# Antibody Fv variants against a Streptomycetaceae helix-turn-helix domain-containing protein

Target, a helix-turn-helix domain-containing protein from Streptomycetaceae: MDTAATASSVQRRLHSVEAAAALIGIGRTATYDAIRLGRLRTVRCGRRRLVPTEWIDEYVELLKREAEASA

Starting Fv, with heavy (HC) and light (LC) chains each numbered sequentially: VH: QVQLVQSGAEVKKPGASVKVSCKASGYTFTDYAINWMRQAPGQGLEWMGWIDAEDGDTKYADKFQGRVTFTLDTSISTAYMELSRLRSDDTAVYYCARDEVGVAKFDYWGQGTLVTVSS VL: DVVMTQSPLSLPVTLGQPASISCRSSQSFVQTATYNGLHWYLQKPGQSPQLLIYKVSNRFSGVPDRFSGSGSGTDFTLKISRVEAEDVGVYYCMQAYTTPLTFGQGTKLEIK

Here is the predicted structure of the unmutated complex.
């Protein structure tokens, strides 16, 4: 984004699977496994599989709850 | 109407390979995964792994890693499971099942394929 | 690997009486309304398994309402309010929270 002022006020709402993996900080294999098992929810836009920002947050929260439950 | 039709029974000797087919109909094949299970005589169900028909992504249970291969022919809506270096304890009924991505439930199953491994 | 332990393994039931099958996991699962990987299957004699209940408590299409599922954490239950002859077979729970996907040993329900 080279129009910095406008871009800084616009947040991406839907992410590619690869971008979601990067934002979470996990590998590609772990991301696709999570999607398949329903741990990380996605939507379809045409043939594209996309991850809403809110569902990235849901996945991180799920991991936190699992860590707390196993402690 | 969703249907999975598997290839017929096989009799194999130890050390051979077997390839079981699973032909899908009544739905968009590339929107789902195919999971493979087996059931030894008188015993319970064992998950072997999956293949995602959208992109060919596979996951194998560690027990079968290195001996099993899942493949697809999307032009005929068919999944394949090949198991190599067969042993007598591979004697089982092998099932394919459809798996909805994001739910991981097996809502429709093939009829099963008996593979008998004997000397 | 997560071990799923079913109880009882053999379940003789009088027609019209309730039945209850327990499934316990070796690992506690966190679940939500949308993330719930505990499913139940019935394998009738001579048939392939068929889906009964998915996501702990949802009946699959065509499954009678006498079947219900519940549970969380490590403890899950399948209930049949009044057993009918067509309910004979082996019941399996399966966890799909983590790979490898694993089944319970099965519970054989018989009429007696």

All structures and outcomes here come from comparing computed models of the complex, and none is measured.

## 1. HC V103P

HC Val103, in CDR-H3, only grazes target Arg36. With V103P, the binder is predicted to grip the target about as well as the starting design, its parent. Proline brushes target Arg36, Leu37 and Gly38, while HC Val101 loses its packing on Arg36. Neither residue at position 103 seems to contribute much, and the parent stays.

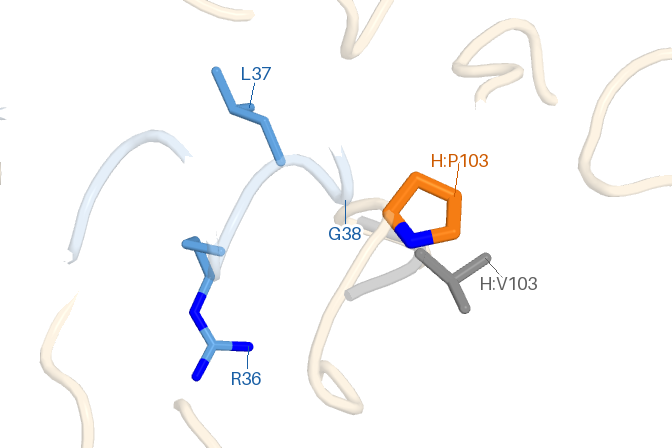
HC V103P, with the old side chain in gray, the new one in orange, and target Arg36, Leu37 and Gly38 in blue. Each close-up shows one of several predicted models, with close polar atoms joined by dashes; the description keeps to bonds found in a majority of the models.

## 2. LC Y35L

LC Tyr35, in CDR-L1, lies against target Gly38, Arg39 and Leu62 and hydrogen-bonds to Arg39. Next to the parent, the Y35L candidate is predicted to bind equally well. Leucine still meets Arg39 and Leu62 but gives up Gly38 and the hydrogen bond, which suggests that this bond is dispensable. The change is not kept.

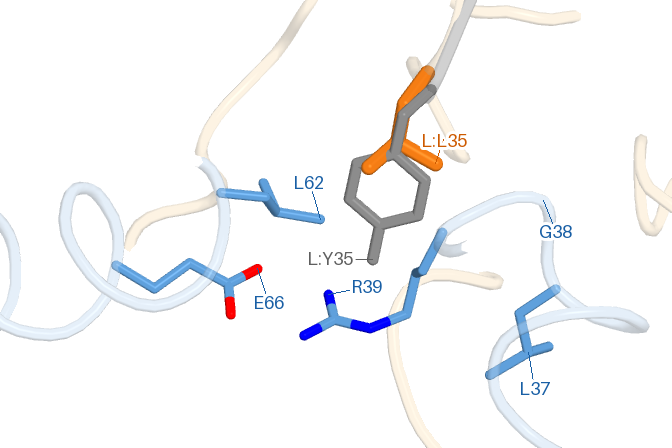
LC Y35L beside target Gly38, Arg39 and Leu62.

## 3. HC G102N

HC Gly102, in CDR-H3, hydrogen-bonds to target Arg36, backbone to backbone. The predicted effect of G102N is a decrease in binding. Asparagine bonds to target Thr42 instead, and HC Val101 comes off Arg36. Adding a side chain probably disturbs the close approach of the backbones, so glycine stays.

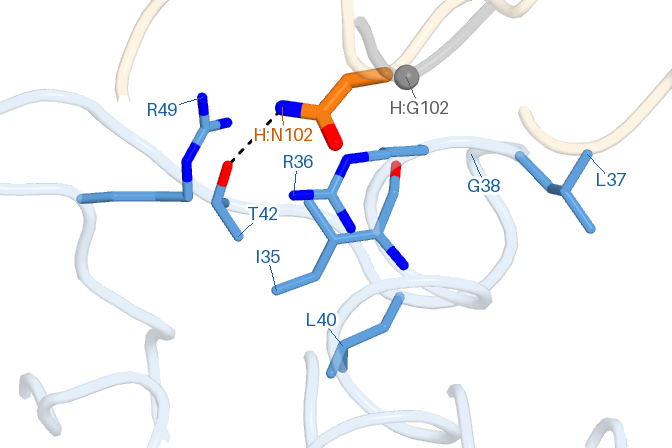
HC G102N near target Ile35, Arg36 and Thr42.

## 4. LC Y35F

This change removes the hydroxyl from LC Tyr35, which hydrogen-bonds to target Arg39 and rests on Gly38, Arg39 and Leu62. The Y35F candidate is expected to bind better than the parent. Phenylalanine keeps the packing without the hydrogen bond. The ring appears to suit this patch, whereas the hydroxyl may cost more to strip of water than its bond repays. This candidate becomes the parent.

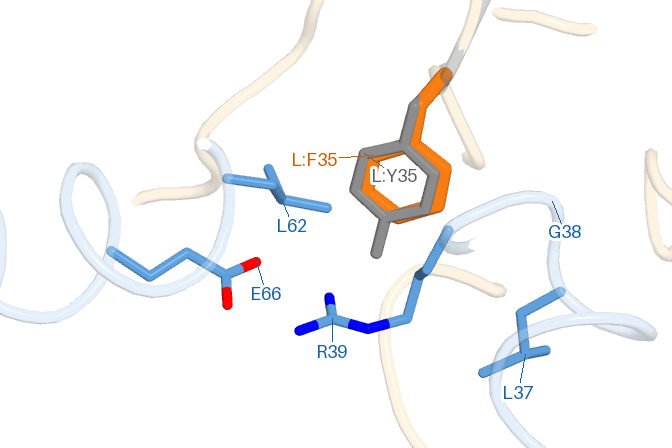
LC Y35F with target Gly38, Arg39 and Leu62.

## 5. LC F35M

Methionine replaces LC Phe35, whose ring covers target Gly38, Arg39 and Leu62. In the model, this candidate binds less strongly than the parent. Methionine finds no lasting contact, although LC Thr34 gains a hydrogen bond to the backbone of target Gly38. A flexible, unbranched chain seems to settle here less well than a ring or a leucine. Phenylalanine stays.

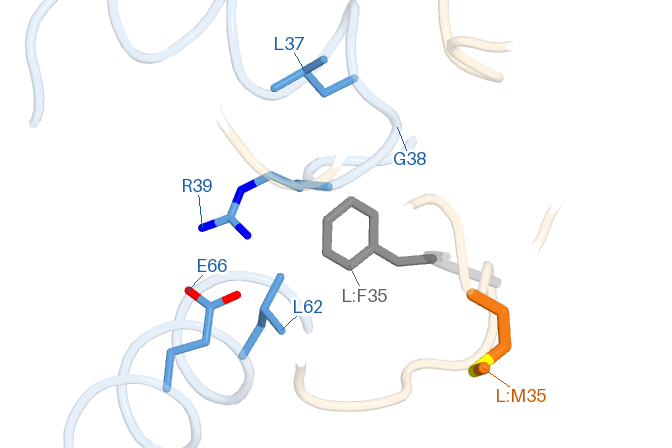
LC F35M facing target Gly38, Arg39 and Leu62.

## 6. HC D52L

HC Asp52, in CDR-H2, presses against target Arg36 and forms a salt bridge with it. With D52L, the predicted grip on the target is about the same. Leucine loses the salt bridge but still touches the arginine, so nonpolar contact may make up for the missing charge. The parent keeps aspartate.

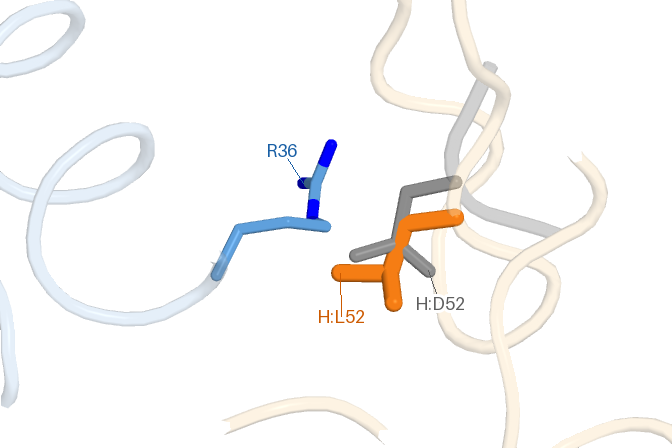
HC D52L next to target Arg36.

## 7. HC D99S

HC Asp99, in CDR-H3, makes only glancing contact with target Arg36. Compared with the parent, the D99S candidate is predicted to bind better. Serine has no stable target contact itself, but HC Asp57 now packs and forms a salt bridge with Arg36, and LC Thr99 settles against target Leu37. The benefit looks indirect: removing a poorly paired charge may let other residues fit better. D99S is carried forward.

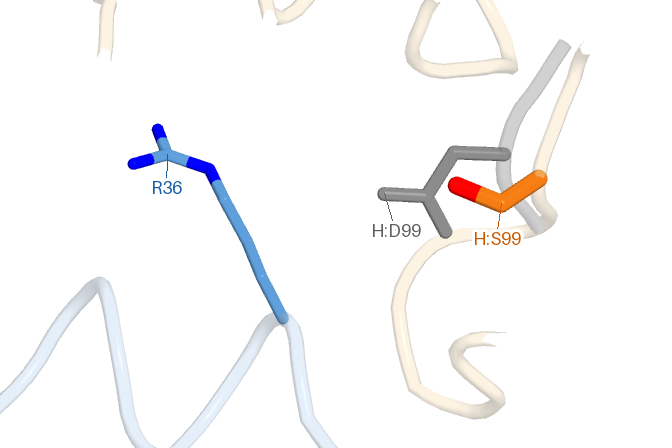
HC D99S shown with target Arg36.

## 8. HC A33L

HC Ala33, in CDR-H1, has no consistent contact with the target. For A33L, the computed effect is an increase in binding. Leucine reaches target Arg36, while HC Ala104 loses its packing on target Leu37. The longer nonpolar side chain probably fills space beside the arginine. A33L joins Y35F and D99S in the parent.

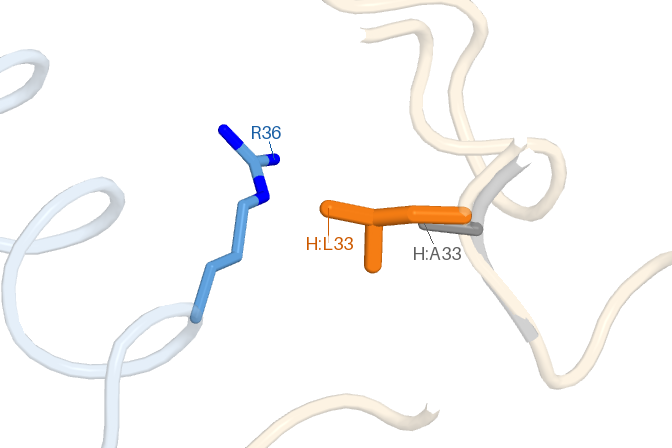
HC A33L beside target Arg36.

## 9. LC F29L

LC Phe29, in CDR-L1, does not steadily touch the target. The F29L candidate is expected to bind about as well as the parent. Leucine makes no regular contact either, which likely explains the lack of effect. The parent is unchanged.

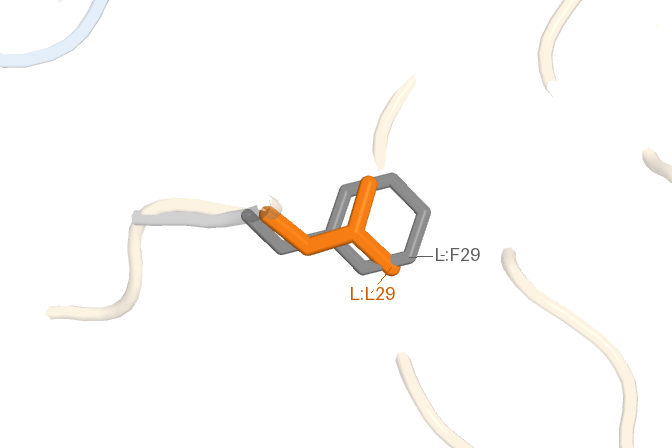
LC F29L, with no target residue near enough to be drawn.

## 10. HC G102F

In the current parent, the backbone of HC Gly102 hydrogen-bonds to the backbones of target Ile35 and Arg36. As modelled, the G102F candidate binds far less strongly than the parent. Phenylalanine leans on target Arg41, and the backbone bonds are gone. The ring probably forces the loop out of position, and the change is dropped.

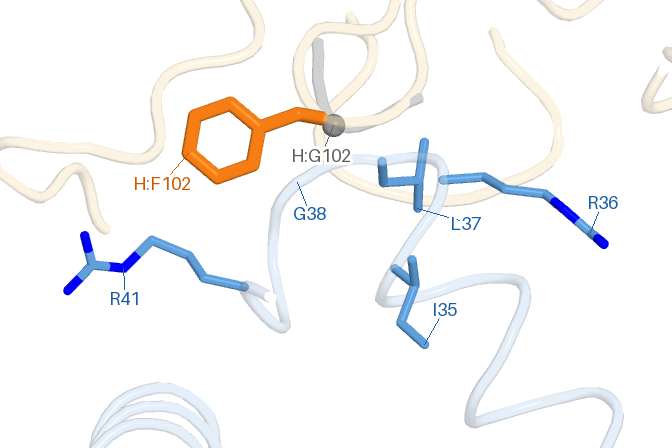
HC G102F near target Ile35, Arg36 and Arg41.

## 11. HC V101W

HC Val101, in CDR-H3, sits against target Ile35 and Arg36. With V101W, the binder is predicted to hold the target less well. Tryptophan keeps those contacts and adds target Tyr32 and Arg49, so the contacts alone do not explain the loss. Its bulk may strain the loop next to HC Gly102. Valine stays.

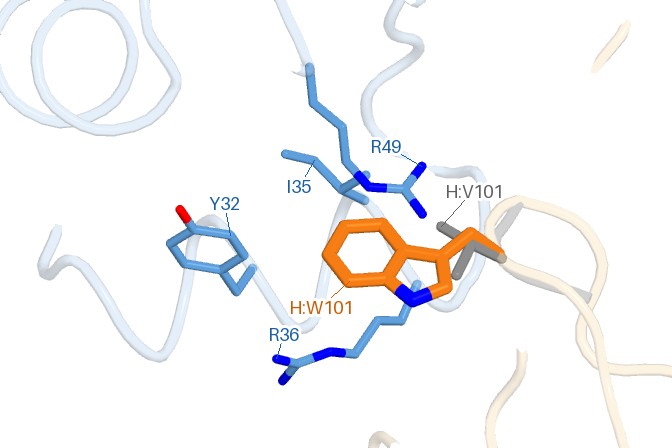
HC V101W among target Tyr32, Ile35, Arg36 and Arg49.

## 12. HC D52W

Tryptophan replaces HC Asp52, a packing and salt-bridge partner of target Arg36. Next to the parent, the D52W candidate binds worse in the prediction. The ring touches target Tyr32, Arg36 and Arg49, but the salt bridge goes, as do the HC Asp55 salt bridge and HC Val101 packing with Arg36. Since leucine is tolerated in an earlier parent, crowding is a likelier cause than lost charge alone. Aspartate stays.

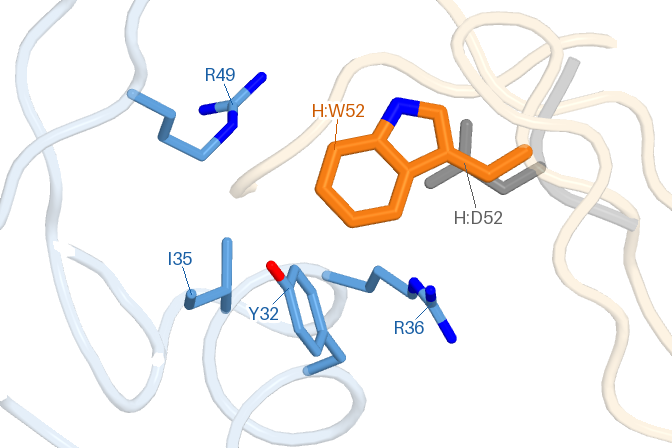
HC D52W with target Tyr32, Arg36 and Arg49.

## 13. LC A96K

LC Ala96, in CDR-L3, just brushes target Leu37. Predicted binding decreases with A96K. Lysine hydrogen-bonds to the Leu37 backbone, but LC Phe35 leaves target Leu62 and LC Tyr97 loses its backbone hydrogen bond to target Arg39. A positive charge may sit poorly near this arginine-rich stretch and unsettle its neighbours. The change is not kept.

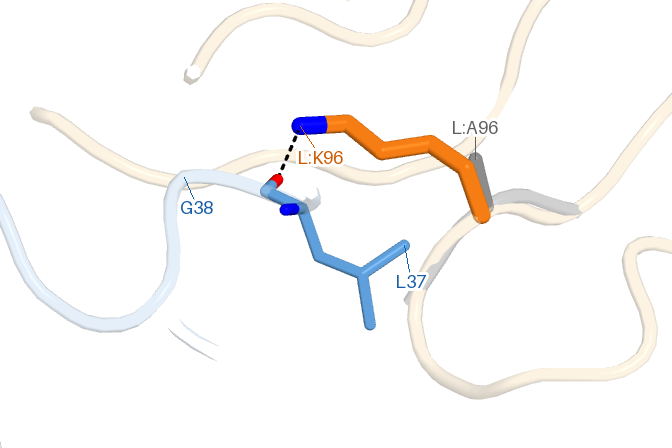
LC A96K beside target Leu37 and Gly38.

## 14. LC Y97F

LC Tyr97, in CDR-L3, hydrogen-bonds through its backbone to target Arg39. The Y97F candidate is expected to bind about as well as the parent. Phenylalanine makes the same backbone bond, so the hydroxyl appears unimportant in this parent. Tyrosine stays.

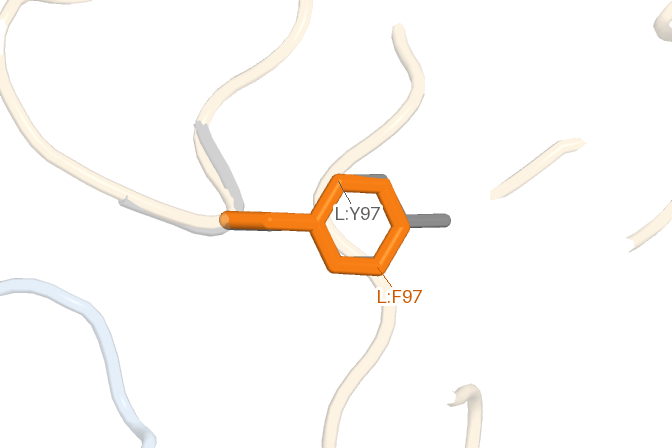
LC Y97F, with no target residue close enough to appear.

## 15. LC A96Y

Tyrosine replaces LC Ala96, which lightly touches target Leu37. The modelled candidate binds about as strongly as the parent. Tyrosine also only grazes Leu37. Elsewhere, LC Tyr97 gains packing and a hydrogen bond with target Glu66, HC Val101 reaches target Arg49, and HC Lys59 stops packing on target Asp33. These shifts seem to cancel, and the tolerance of a large ring suggests that lysine's problem is charge more than size. Alanine stays.

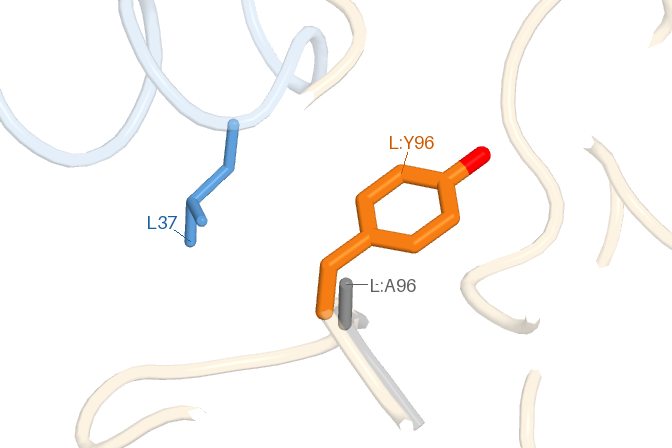
LC A96Y next to target Leu37.

## 16. HC G102R

Arginine replaces HC Gly102, the backbone partner of target Ile35 and Arg36. With G102R, the predicted grip is far weaker. The new residue loses the backbone bonds and merely skims target Ile35 through Gly38 and Thr42, while HC Val101 slips off Arg36. Lack of room is again the likely cause, perhaps compounded by charge repulsion. The parent stands.

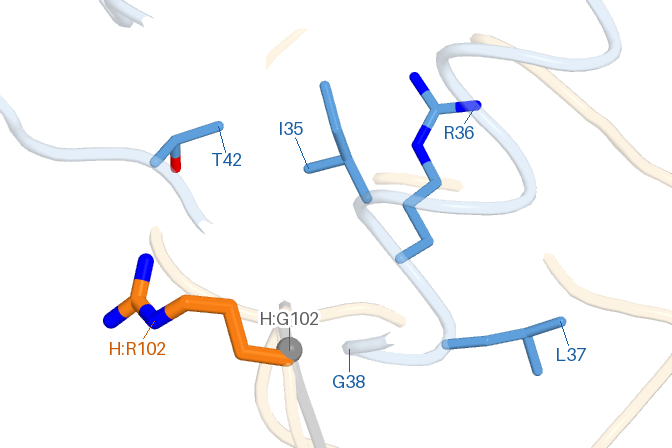
HC G102R near target Ile35, Arg36, Leu37, Gly38 and Thr42.

## 17. HC G102L

This change puts leucine where HC Gly102 bonds to the main chain of target Ile35 and Arg36. Against the parent, the G102L candidate is predicted to bind far worse. Leucine keeps the Ile35 bond and packs against target Ile35 and Arg41, but loses the Arg36 bond. HC Val101 and Ala104 gain contact with target Arg49 and Leu37, respectively, while HC Glu54 loses its salt bridge to Arg49 and HC Lys59 its packing on target Asp33. Extra packing apparently cannot replace the close fit of glycine, which stays.

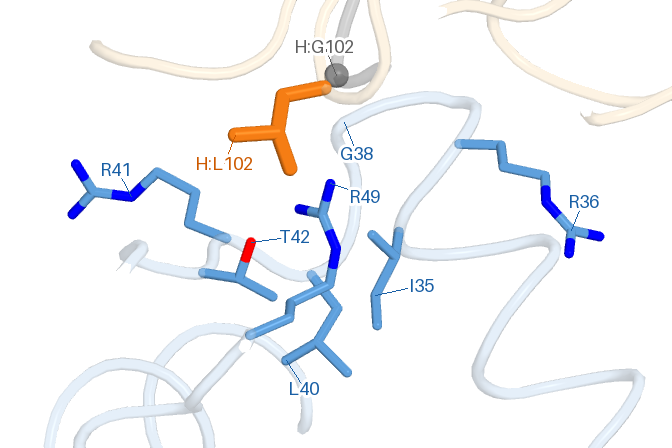
HC G102L with target Ile35, Arg36, Arg41 and Arg49.

## 18. HC E54T

HC Glu54, in CDR-H2, forms salt bridges with target Arg44 and Arg49. For E54T, computed binding is essentially unchanged. Threonine makes no lasting contact, and HC Val101 shifts from target Arg36 to Arg49. The salt bridges may be exposed to water and therefore worth little. The parent keeps glutamate.

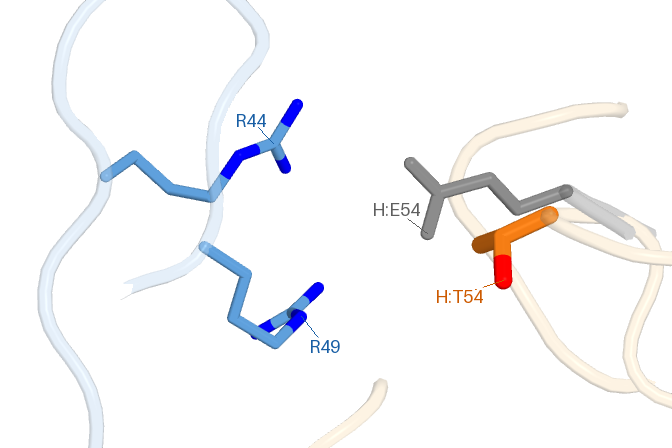
HC E54T facing target Arg44 and Arg49.

## The resulting design

The best design carries LC Y35F, HC D99S and HC A33L. It is predicted to bind far better than the start, and its interface is modelled with confidence.

Final Fv: VH: QVQLVQSGAEVKKPGASVKVSCKASGYTFTDYLINWMRQAPGQGLEWMGWIDAEDGDTKYADKFQGRVTFTLDTSISTAYMELSRLRSDDTAVYYCARSEVGVAKFDYWGQGTLVTVSS VL: DVVMTQSPLSLPVTLGQPASISCRSSQSFVQTATFNGLHWYLQKPGQSPQLLIYKVSNRFSGVPDRFSGSGSGTDFTLKISRVEAEDVGVYYCMQAYTTPLTFGQGTKLEIK

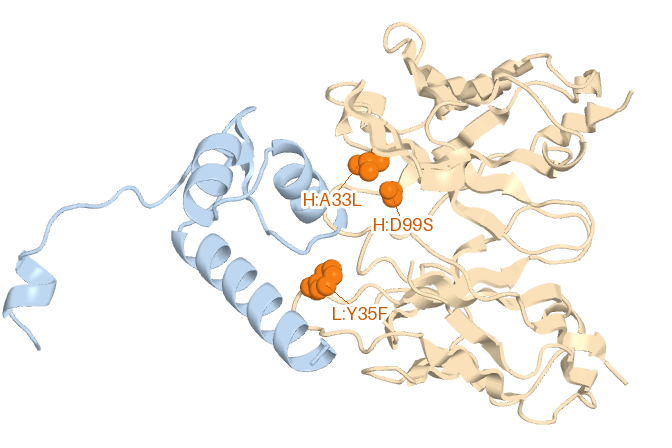
The whole final complex, with the target in pale blue, the binder in pale orange and the side chains that differ from the start as orange spheres.

## What the target wants from a binder

The predictions favor a close fit around target Arg36. HC Leu33, Trp50 and Val101 supply nonpolar packing, and HC Asp52, Asp55 and Asp57 supply salt bridges. At HC 99, a small neutral serine does better than another aspartate. HC 102 favors glycine, whose backbone bonds to target Ile35 and Arg36. Nearby, HC Lys59 pairs with target Asp33, and HC Trp50 and LC Thr99 cover target Leu37.

On the patch formed by target Gly38, Arg39 and Leu62, the models prefer phenylalanine at LC 35 to tyrosine, leucine or methionine. LC Val30 extends the packing across target Leu62, Arg65 and Glu66.

The predictions argue against replacing HC Gly102, and against tryptophan at HC 52 or 101, methionine at LC 35 and lysine at LC 96. HC 54 and 103 and LC 29 and 97 tolerate the changes tried. Overall, they favor nonpolar side chains that fit the available space and leave the backbone pairing intact over bulky ones that simply touch more of the target.